The binder covers a patch of beta strands and neighbouring loops on its target, a DUF2190 family protein from Ignavibacteria. Isoleucines and prolines give the strands some nonpolar surface, with polar and charged side chains among and around them.

Target sequence: MKTEQPILITSIKAAADFSNSKNIFIGFDGNTCGNGVKALGVLNANTAQNEQTPVTTSGIALVLSGAAVSLGDKLQSNASGKAITFASGEANGYALDAATGADELIRVKLI

Starting design, a helical minibinder of 76 residues: ASYKKIKRKIVKKAKKVLIKLGLSKKLAKKVVKKAIKKKAFNELLRKAASSDNSIQYYRAFIQYVRNIAQDELDAA

Modelled complex:
């Protein structure tokens, strides 16, 4: 069973409805992190729009994959806040698990 | 520790922190009562109860409650 190991969980107001979006990258504006954008962190719990939401900013977080990734890959956010292998923009972490495709929960060492 | 016991401890500490920050007892109680109804609060609490290293979840609860208090003050 994969478990998170957060170091710092902060709170930010959710800019969108995250009622079913736990484990995606969240931007500094409180919205879904954009493709190749630097994330504030990872959504730690489902949260309604305009409510305070917990965001893991450092440590090891559980993140949904956006595509297949290899163990140790440098990772960026895709347009849906999911982890994909780094191509351009900002890296948000490194994969501690491989994913065979999208929507798999992987451990990410956050940077 | 049991979920209910942890919840009671966190609620008590959160009220004390808010009062120390200057909220009235009435407003502190309202803020904490609002916070414990949220899915995010209960998710953090469940993680704290099942974690060998729960301190980070306790700190997250306090920050979460402080921010809800600020939202209540901003709405006033």
């Amino acid at each position: 069973m994969k478990t998170e190991q957060p170091i710092l969980i902060t709170s930010i107001k959710a800019a969108a409805d995250f009622s079913n979006s736990k484990n995606i990258f969240i931007g500094f504006d409180g919205n879904t992190c954009g493709n190749g954008v630097k994330a504030l962190g990872v959504l730690n719990a489902n949260t309604a729009q305009n409510e305070q939401t917990p965001v893991t900013t450092s440590g090891i977080a559980l993140v949904l994959s956006g595509a297949a990734v290899s163990l140790g890959d440098k990772l960026q956010s895709n347009a849906s806040g999911k982890a994909i292998t780094f191509a351009s923009g900002e890296a948000n972490g490194y994969a501690l698990d491989a994913a065979t495709g999208a929507d798999e929960l992987i451990r990410v060492k956050l940077i | 520790a049991s979920y209910k016991k942890i919840k009671r401890k966190i609620v008590k500490k959160a009220k004390k922190v808010l009062i120390k920050l200057g909220l009235s007892k009435k407003l502190a109680k309202k803020v904490v009562k609002k916070a414990i109804k949220k899915k995010a609060f209960n998710e953090l609490l469940r993680k704290a109860a099942s974690s060998d290293n729960s301190i980070q979840y306790y700190r997250a609860f306090i920050q979460y409650v402080r921010n809800i208090a600020q939202d209540e003050l901003d709405a006033a």

No affinity experiment backs what follows; structures and outcomes alike are predictions. The binder meets the target through its third and fourth helices and the loop before the third. Each mutant is made from the running best, initially the starting design, and compared with it.

Q: Binder Ala40, in helix 3, rests against target Pro54. Is predicted binding gained or reduced with Ala40→Thr?

A: Neither; it is about unchanged, and alanine stays. Threonine keeps the contact and adds hydrogen bonds to target Thr47 and the backbone of target Asn46, while binder Gln56 reaches target Pro6. The new bonds may only repay the cost of displacing water.

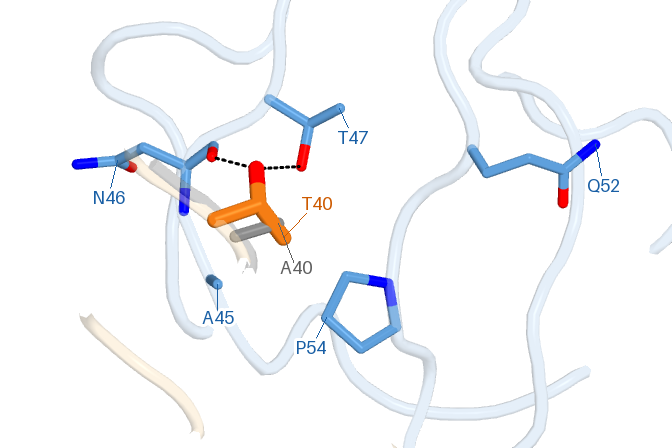
Ala40→Thr near target Asn46, Thr47 and Pro54, with the old side chain gray, the new one orange and target residues blue. In every panel, a dashed line is a polar contact in that particular model; only those that persist from model to model count as bonds in the text.

Q: Binder Leu44, in helix 3, also lies against target Pro54. Would the Leu44→Lys mutant outcompete the running best for the target?

A: No, it is predicted to lose by a wide margin. No reliable bound arrangement emerges. Leucine suits the nonpolar proline ring, whereas lysine probably brings a charge where water cannot easily reach it.

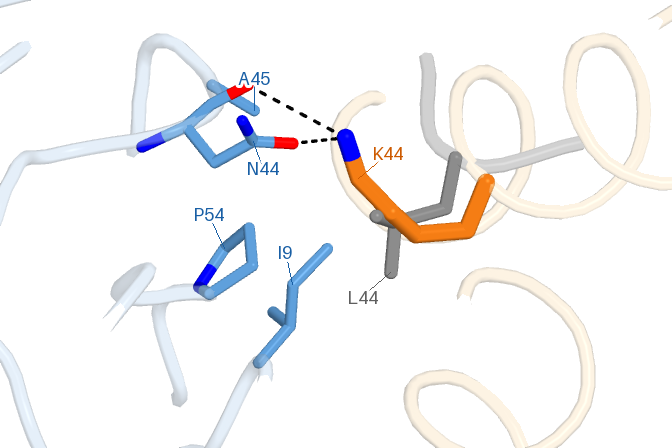
Leu44→Lys beside target Ile9, Asn44, Ala45 and Pro54.

Q: Binder Lys47, in helix 3, forms a salt bridge with target Glu4 and hydrogen bonds to the side chain and backbone of target Asn44. Is Lys47→Tyr likely to make the binder stickier?

A: No, it is predicted to be less sticky. Its placement is uncertain, but a neutral, rigid tyrosine cannot form the salt bridge and probably cannot reproduce lysine's hydrogen bonding.

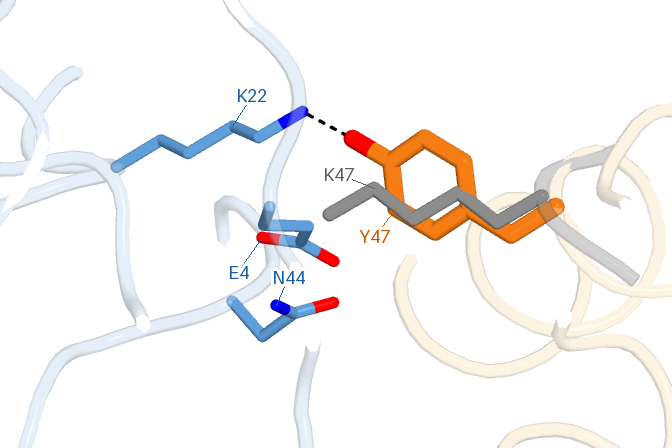
Lys47→Tyr with target Glu4, Lys22 and Asn44.

Q: Binder Ala60, in helix 4, sits against target Ile9. Is predicted binding gained or reduced with Ala60→Asn?

A: Reduced. The complex is too uncertain to read contacts from. Asparagine is larger and more polar than alanine, and either property could spoil a close fit against isoleucine.

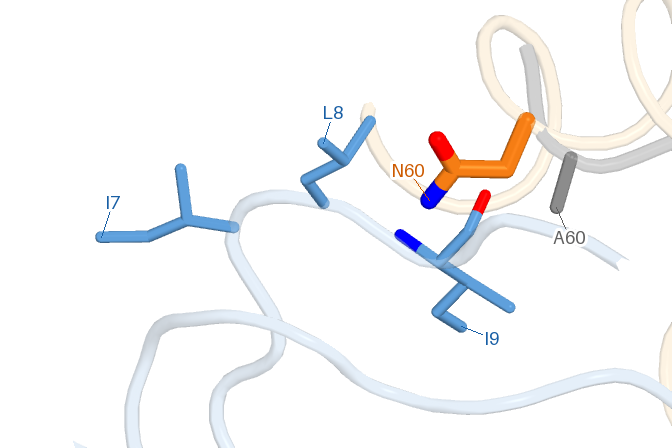
Ala60→Asn beside target Ile7, Leu8 and Ile9.

Q: Binder Leu44 contacts target Pro54 from helix 3. Would the Leu44→Arg mutant outcompete the running best?

A: No, it is expected to lose, though less heavily than the lysine mutant. It has no dependable binding geometry either. Together, the two results suggest that this spot prefers a nonpolar side chain to a long, positively charged one.

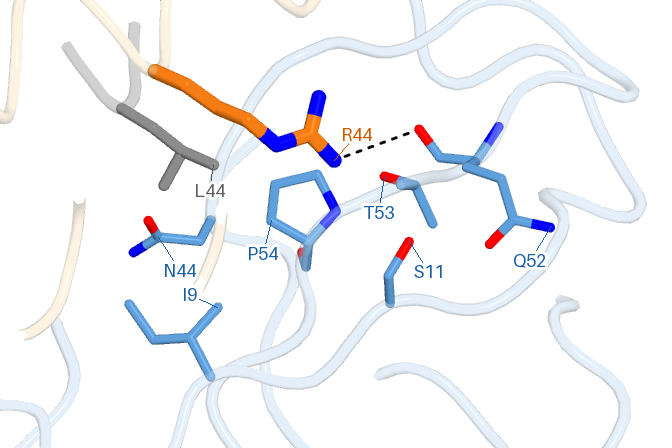
Leu44→Arg among target residues including Ile9, Asn44 and Pro54.

Q: Binder Glu43, in helix 3, makes a salt bridge with target Lys22 and touches target Ala45. Is Glu43→Leu likely to make the binder stickier?

A: No, the prediction is less sticky, and where the binder would sit is unclear. Leucine could in principle cover an alanine, but it cannot pair with lysine's charge, which is the likely loss.

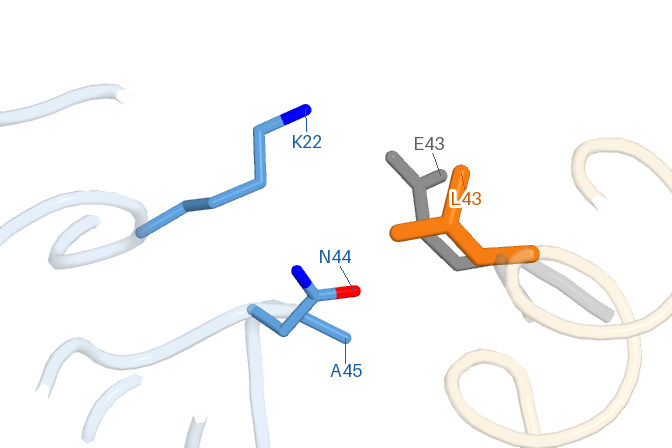
Glu43→Leu with target Lys22, Asn44 and Ala45.

Q: In the binder, Ile36 in helix 2 has no lasting target contact, and Lys38 in the following loop lies along target Glu51 in a salt bridge. Binder Ala40 and Ala60 touch target Pro54 and Ile9, respectively. Is predicted binding gained or reduced with Ile36→Val, Lys38→Ile, Ala40→Lys and Ala60→Ser together?

A: Greatly reduced, with no trustworthy model of the complex. A salt bridge partner disappears and polar groups arrive beside nonpolar surface, but the loss cannot be assigned to any one substitution.

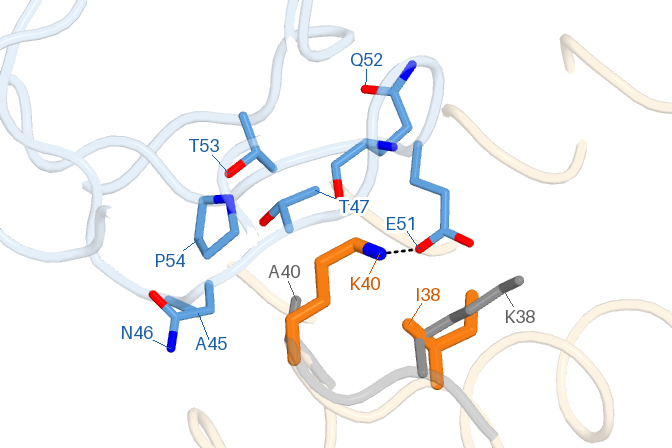
Ala40→Lys and Lys38→Ile near target Thr47, Glu51 and Pro54.

Q: Binder Lys39, in helix 3, only grazes target Asn46. Would the Lys39→Ser mutant outcompete the running best?

A: Plausibly not; they are predicted to be evenly matched, so the starting design stays. Serine brushes the same residue, and binder Gln56 picks up target Pro6. The lysine probably contributes little at this edge.

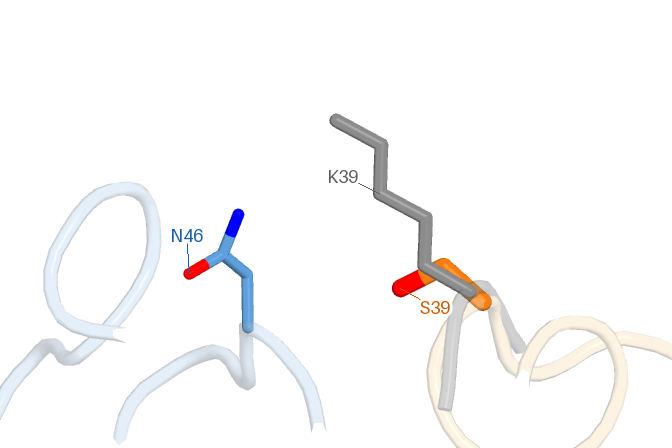
Lys39→Ser beside target Asn46.

Q: Binder Tyr64, in helix 4, leans on target Gln52. Is Tyr64→Met likely to make the binder stickier?

A: Yes, it is predicted to be much stickier, and this mutant becomes the running best. Methionine keeps target Gln52 and also reaches target Ser11 and Pro54. Its flexible, nonpolar chain probably fits the strand surface better than a rigid ring does. The gain comes even though binder Ala40 eases off target Pro54 and binder Asp71 loses its hydrogen bond to target Gln52.

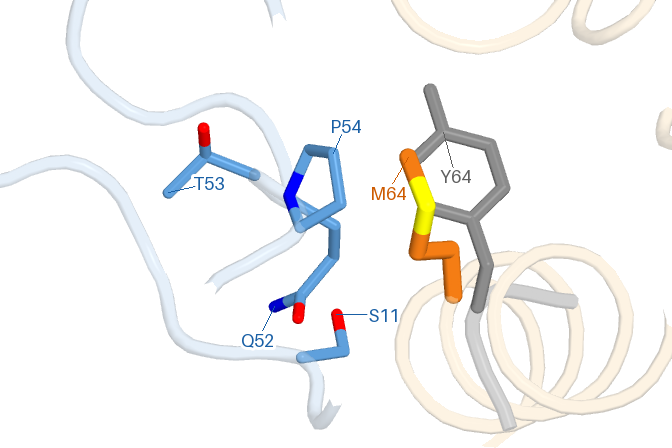
Tyr64→Met with target Ser11, Gln52, Thr53 and Pro54.

Q: Binder Arg8, in helix 1, makes no sustained contact with the target. Is predicted binding gained or reduced with Arg8→Lys?

A: Neither; it is essentially unchanged, and arginine stays. Lysine also remains off the interface and carries the same charge, which probably explains the tie.

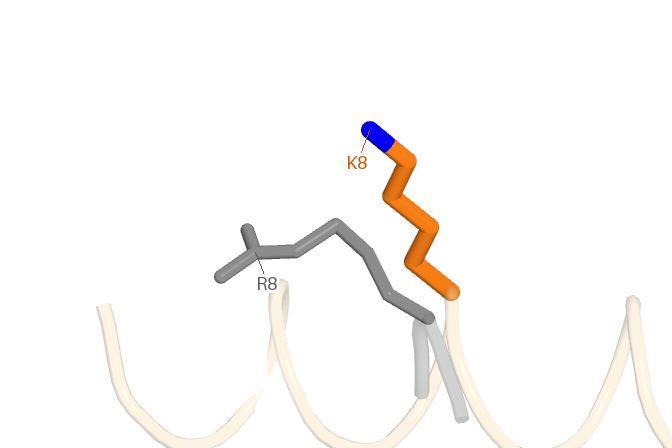
Arg8→Lys, with no target residue near enough to draw.

Q: Binder Lys38, in the loop, touches target Glu51 and pairs with its charge. Would the Lys38→Arg mutant outcompete the running best?

A: Plausibly not; they look level in the prediction, and the substitution is not adopted. Arginine touches target Glu51 without the salt bridge, while binder Asn67 gains a hydrogen bond to target Ser11. These shifts may offset each other, or both may matter little.

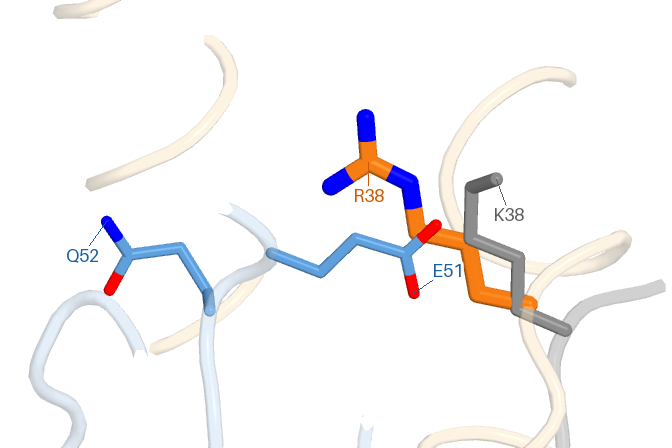
Lys38→Arg beside target Glu51 and Gln52.

Q: Binder Lys38 and Glu43 form salt bridges with target Glu51 and Lys22. Binder Ala40 skims the target loop around Asn46, and binder Met64 covers target Ser11, Gln52 and Pro54. Are Lys38→Ile, Ala40→Leu, Glu43→Ser and Met64→Leu together likely to make the binder stickier?

A: No, it is computed to be far less sticky, and its contacts cannot be read reliably. Removing both charges may hurt, and either leucine may fit poorly, but these effects cannot be separated.

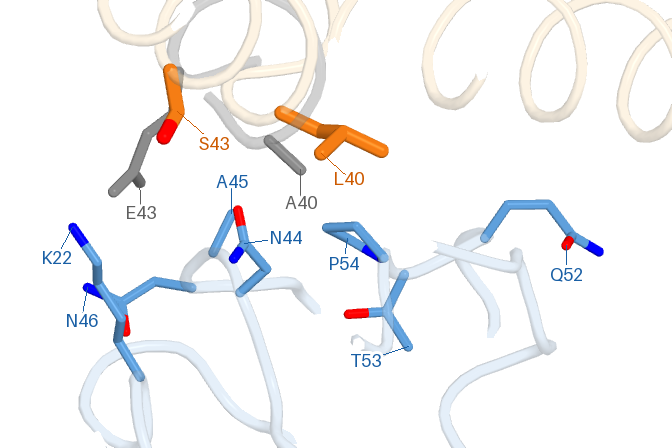
Ala40→Leu and Glu43→Ser near target Lys22, Ala45, Asn46 and Pro54.

Q: Binder Asn42 lies in helix 3 but has no regular partner on the target. Would the Asn42→Lys mutant outcompete the running best?

A: Yes, it is predicted to, and it becomes the running best, carrying Lys42 along with Met64. The lysine has no regular partner either, so the contacts do not explain the gain. Lysine generally favors helices more than asparagine does and might steady this one.

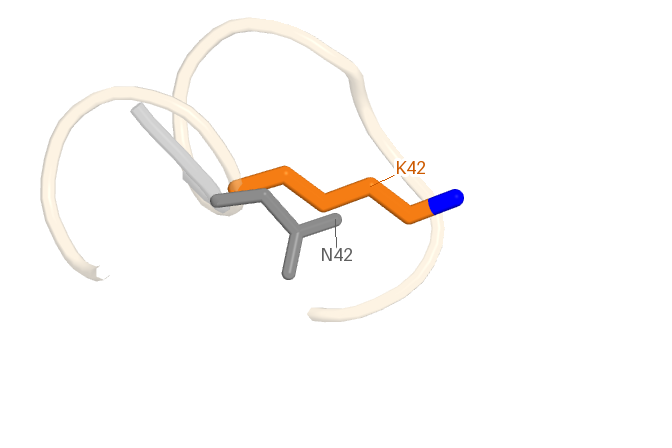
Asn42→Lys, with no target residue within drawing range.

Q: Binder Lys5, in helix 1, holds no steady contact with the target. Is predicted binding gained or reduced with Lys5→Arg?

A: Neither; it is about the same, and lysine stays. Arginine preserves the charge and likewise does not engage the target, so there is probably little for the interface to sense.

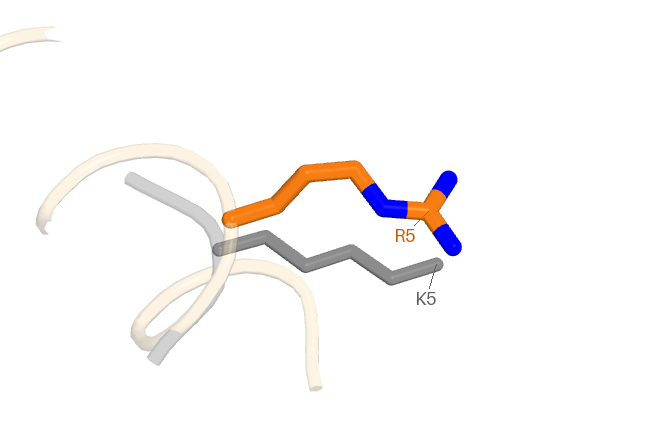
Lys5→Arg, with no target residue close enough to appear.

Q: Binder Leu23, in a loop, and Ser54, in helix 4, lack stable target contacts. Binder Lys38 pairs with target Glu51, and binder Ile68, in helix 4, rests on target Gln52. Are Leu23→Ile, Lys38→Arg, Ser54→Pro and Ile68→Leu together likely to make the binder stickier?

A: Yes, it is predicted to be stickier, and all four pass into the running best. Binder Arg38 keeps the salt bridge this time, while Leu68 only brushes target Gln52. Binder Met64 shifts from target Gln52 to Thr53, and binder Asp71 regains its hydrogen bond to target Gln52. This repacking may help, as may a proline near the start of helix 4, but no single substitution can take the credit.

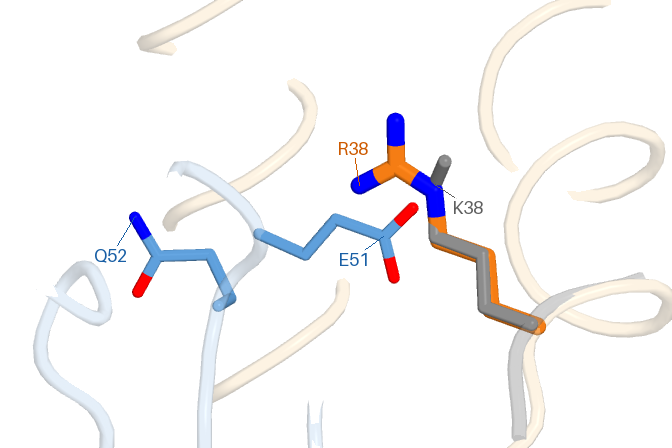
Lys38→Arg with target Glu51 and Gln52.

Q: Binder Arg38 pairs with target Glu51, binder Leu44 covers target Pro54, and binder Lys47 bonds to target Glu4 and Asn44. Binder Gln63, in helix 4, just reaches target Ser11. Would a mutant with Arg38→Met, Leu44→Ala, Lys47→Phe and Gln63→Arg outcompete the running best?

A: No, it is expected to lose heavily, and no clear bound position emerges. Losing salt bridges and shrinking a nonpolar contact are plausible causes, in line with earlier results at binder positions 44 and 47, though each one's share is unknown.

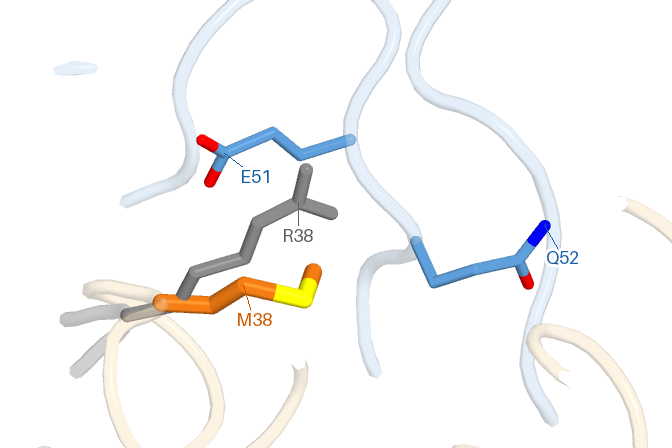
Arg38→Met beside target Glu51 and Gln52.

Q: Binder Ala40 now touches target Thr47, and binder Glu43 pairs with target Lys22. In binder helix 4, Gln56 and Ala60 meet target Ile7 and Ile9. Is predicted binding gained or reduced with Ala40→Gln, Glu43→Lys, Gln56→Phe and Ala60→Met together?

A: Sharply reduced, leaving the geometry of the complex in doubt. The reversed charge could repel target Lys22 and the larger side chains could crowd the interface, but this mutant isolates neither effect.

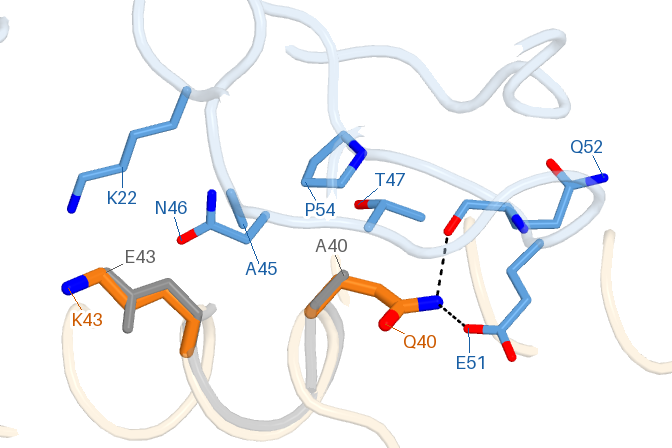
Ala40→Gln and Glu43→Lys near target Lys22, Ala45 and Thr47.

Q: Binder Phe41, in helix 3, has only glancing contact with target Gln52. Is Phe41→Ser likely to make the binder stickier?

A: No, it is modelled as less sticky. Serine makes no lasting target contact. Binder Ala40 leaves target Thr47, binder Met64 slips from target Thr53 back to Gln52, and binder Gln63 settles against target Ser11. These scattered shifts suggest that the ring supports the packing that positions the binder's helices.

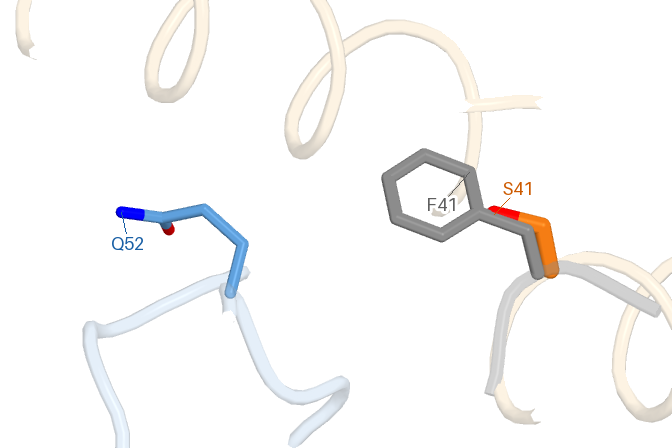
Phe41→Ser beside target Gln52.

Q: Binder Ile23 sits in a loop without a consistent target contact. Would the Ile23→Val mutant outcompete the running best?

A: Plausibly not; the prediction has them evenly matched, and isoleucine stays. Valine also keeps off the interface, and its similar branched shape probably serves the loop about as well.

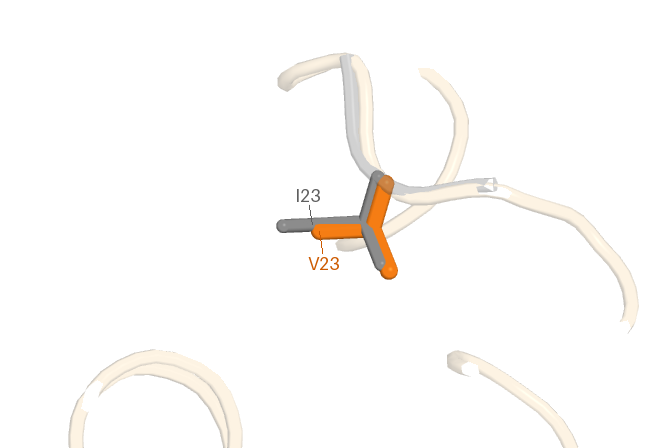
Ile23→Val, with no target residue near enough to show.

The best design overall carries Leu23→Ile, Lys38→Arg, Asn42→Lys, Ser54→Pro, Tyr64→Met and Ile68→Leu, and it is predicted to bind far better than the starting design, with a confidently modelled interface.

Final sequence: ASYKKIKRKIVKKAKKVLIKLGISKKLAKKVVKKAIKRKAFKELLRKAASSDNPIQYYRAFIQMVRNLAQDELDAA

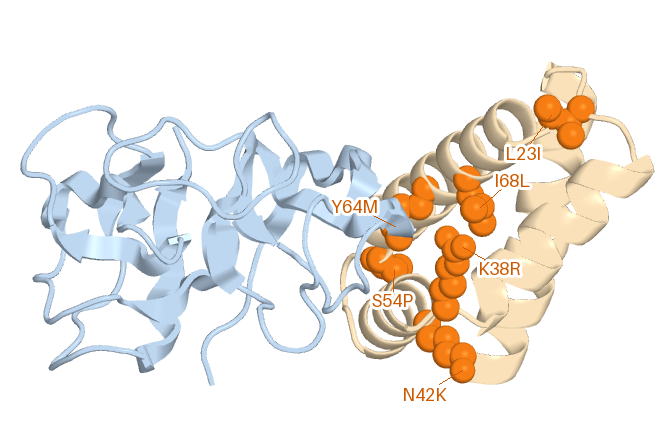
The whole final complex, with the target pale blue, the binder pale orange and side chains that differ from the start as orange spheres.

Against this target, the predictions favor well-fitted nonpolar side chains on the strands. Methionine at binder position 64 gives the largest gain from a single substitution and ends up against target Ser11, Thr53 and Pro54. Binder Leu44 also covers target Pro54, and the small binder Ala60 suits target Ile9. Binder Gln56 and Tyr57 extend the contact over target Pro6, Ile7 and Ile9, though neither is tested alone.

Around this center, the predictions favor complementary charges: binder Glu43 for target Lys22, and binder Lys47 for target Glu4, with hydrogen bonds to target Asn44. Either lysine or arginine serves at binder position 38, opposite target Glu51. Binder Asn67 and Asp71, never varied, supply polar contacts to target Ser11, Lys13 and Gln52. Binder Phe41 and Lys42 are also favored despite little or no direct contact, and position 40 accepts alanine or threonine.

The predictions argue against a positive charge at binder position 44, asparagine at 60, serine at 41, and trading the charges at 43 or 47 for bulky neutral side chains. Extra hydrogen bonds at the rim need not improve predicted binding, and every combination that removes a charged partner fares much worse.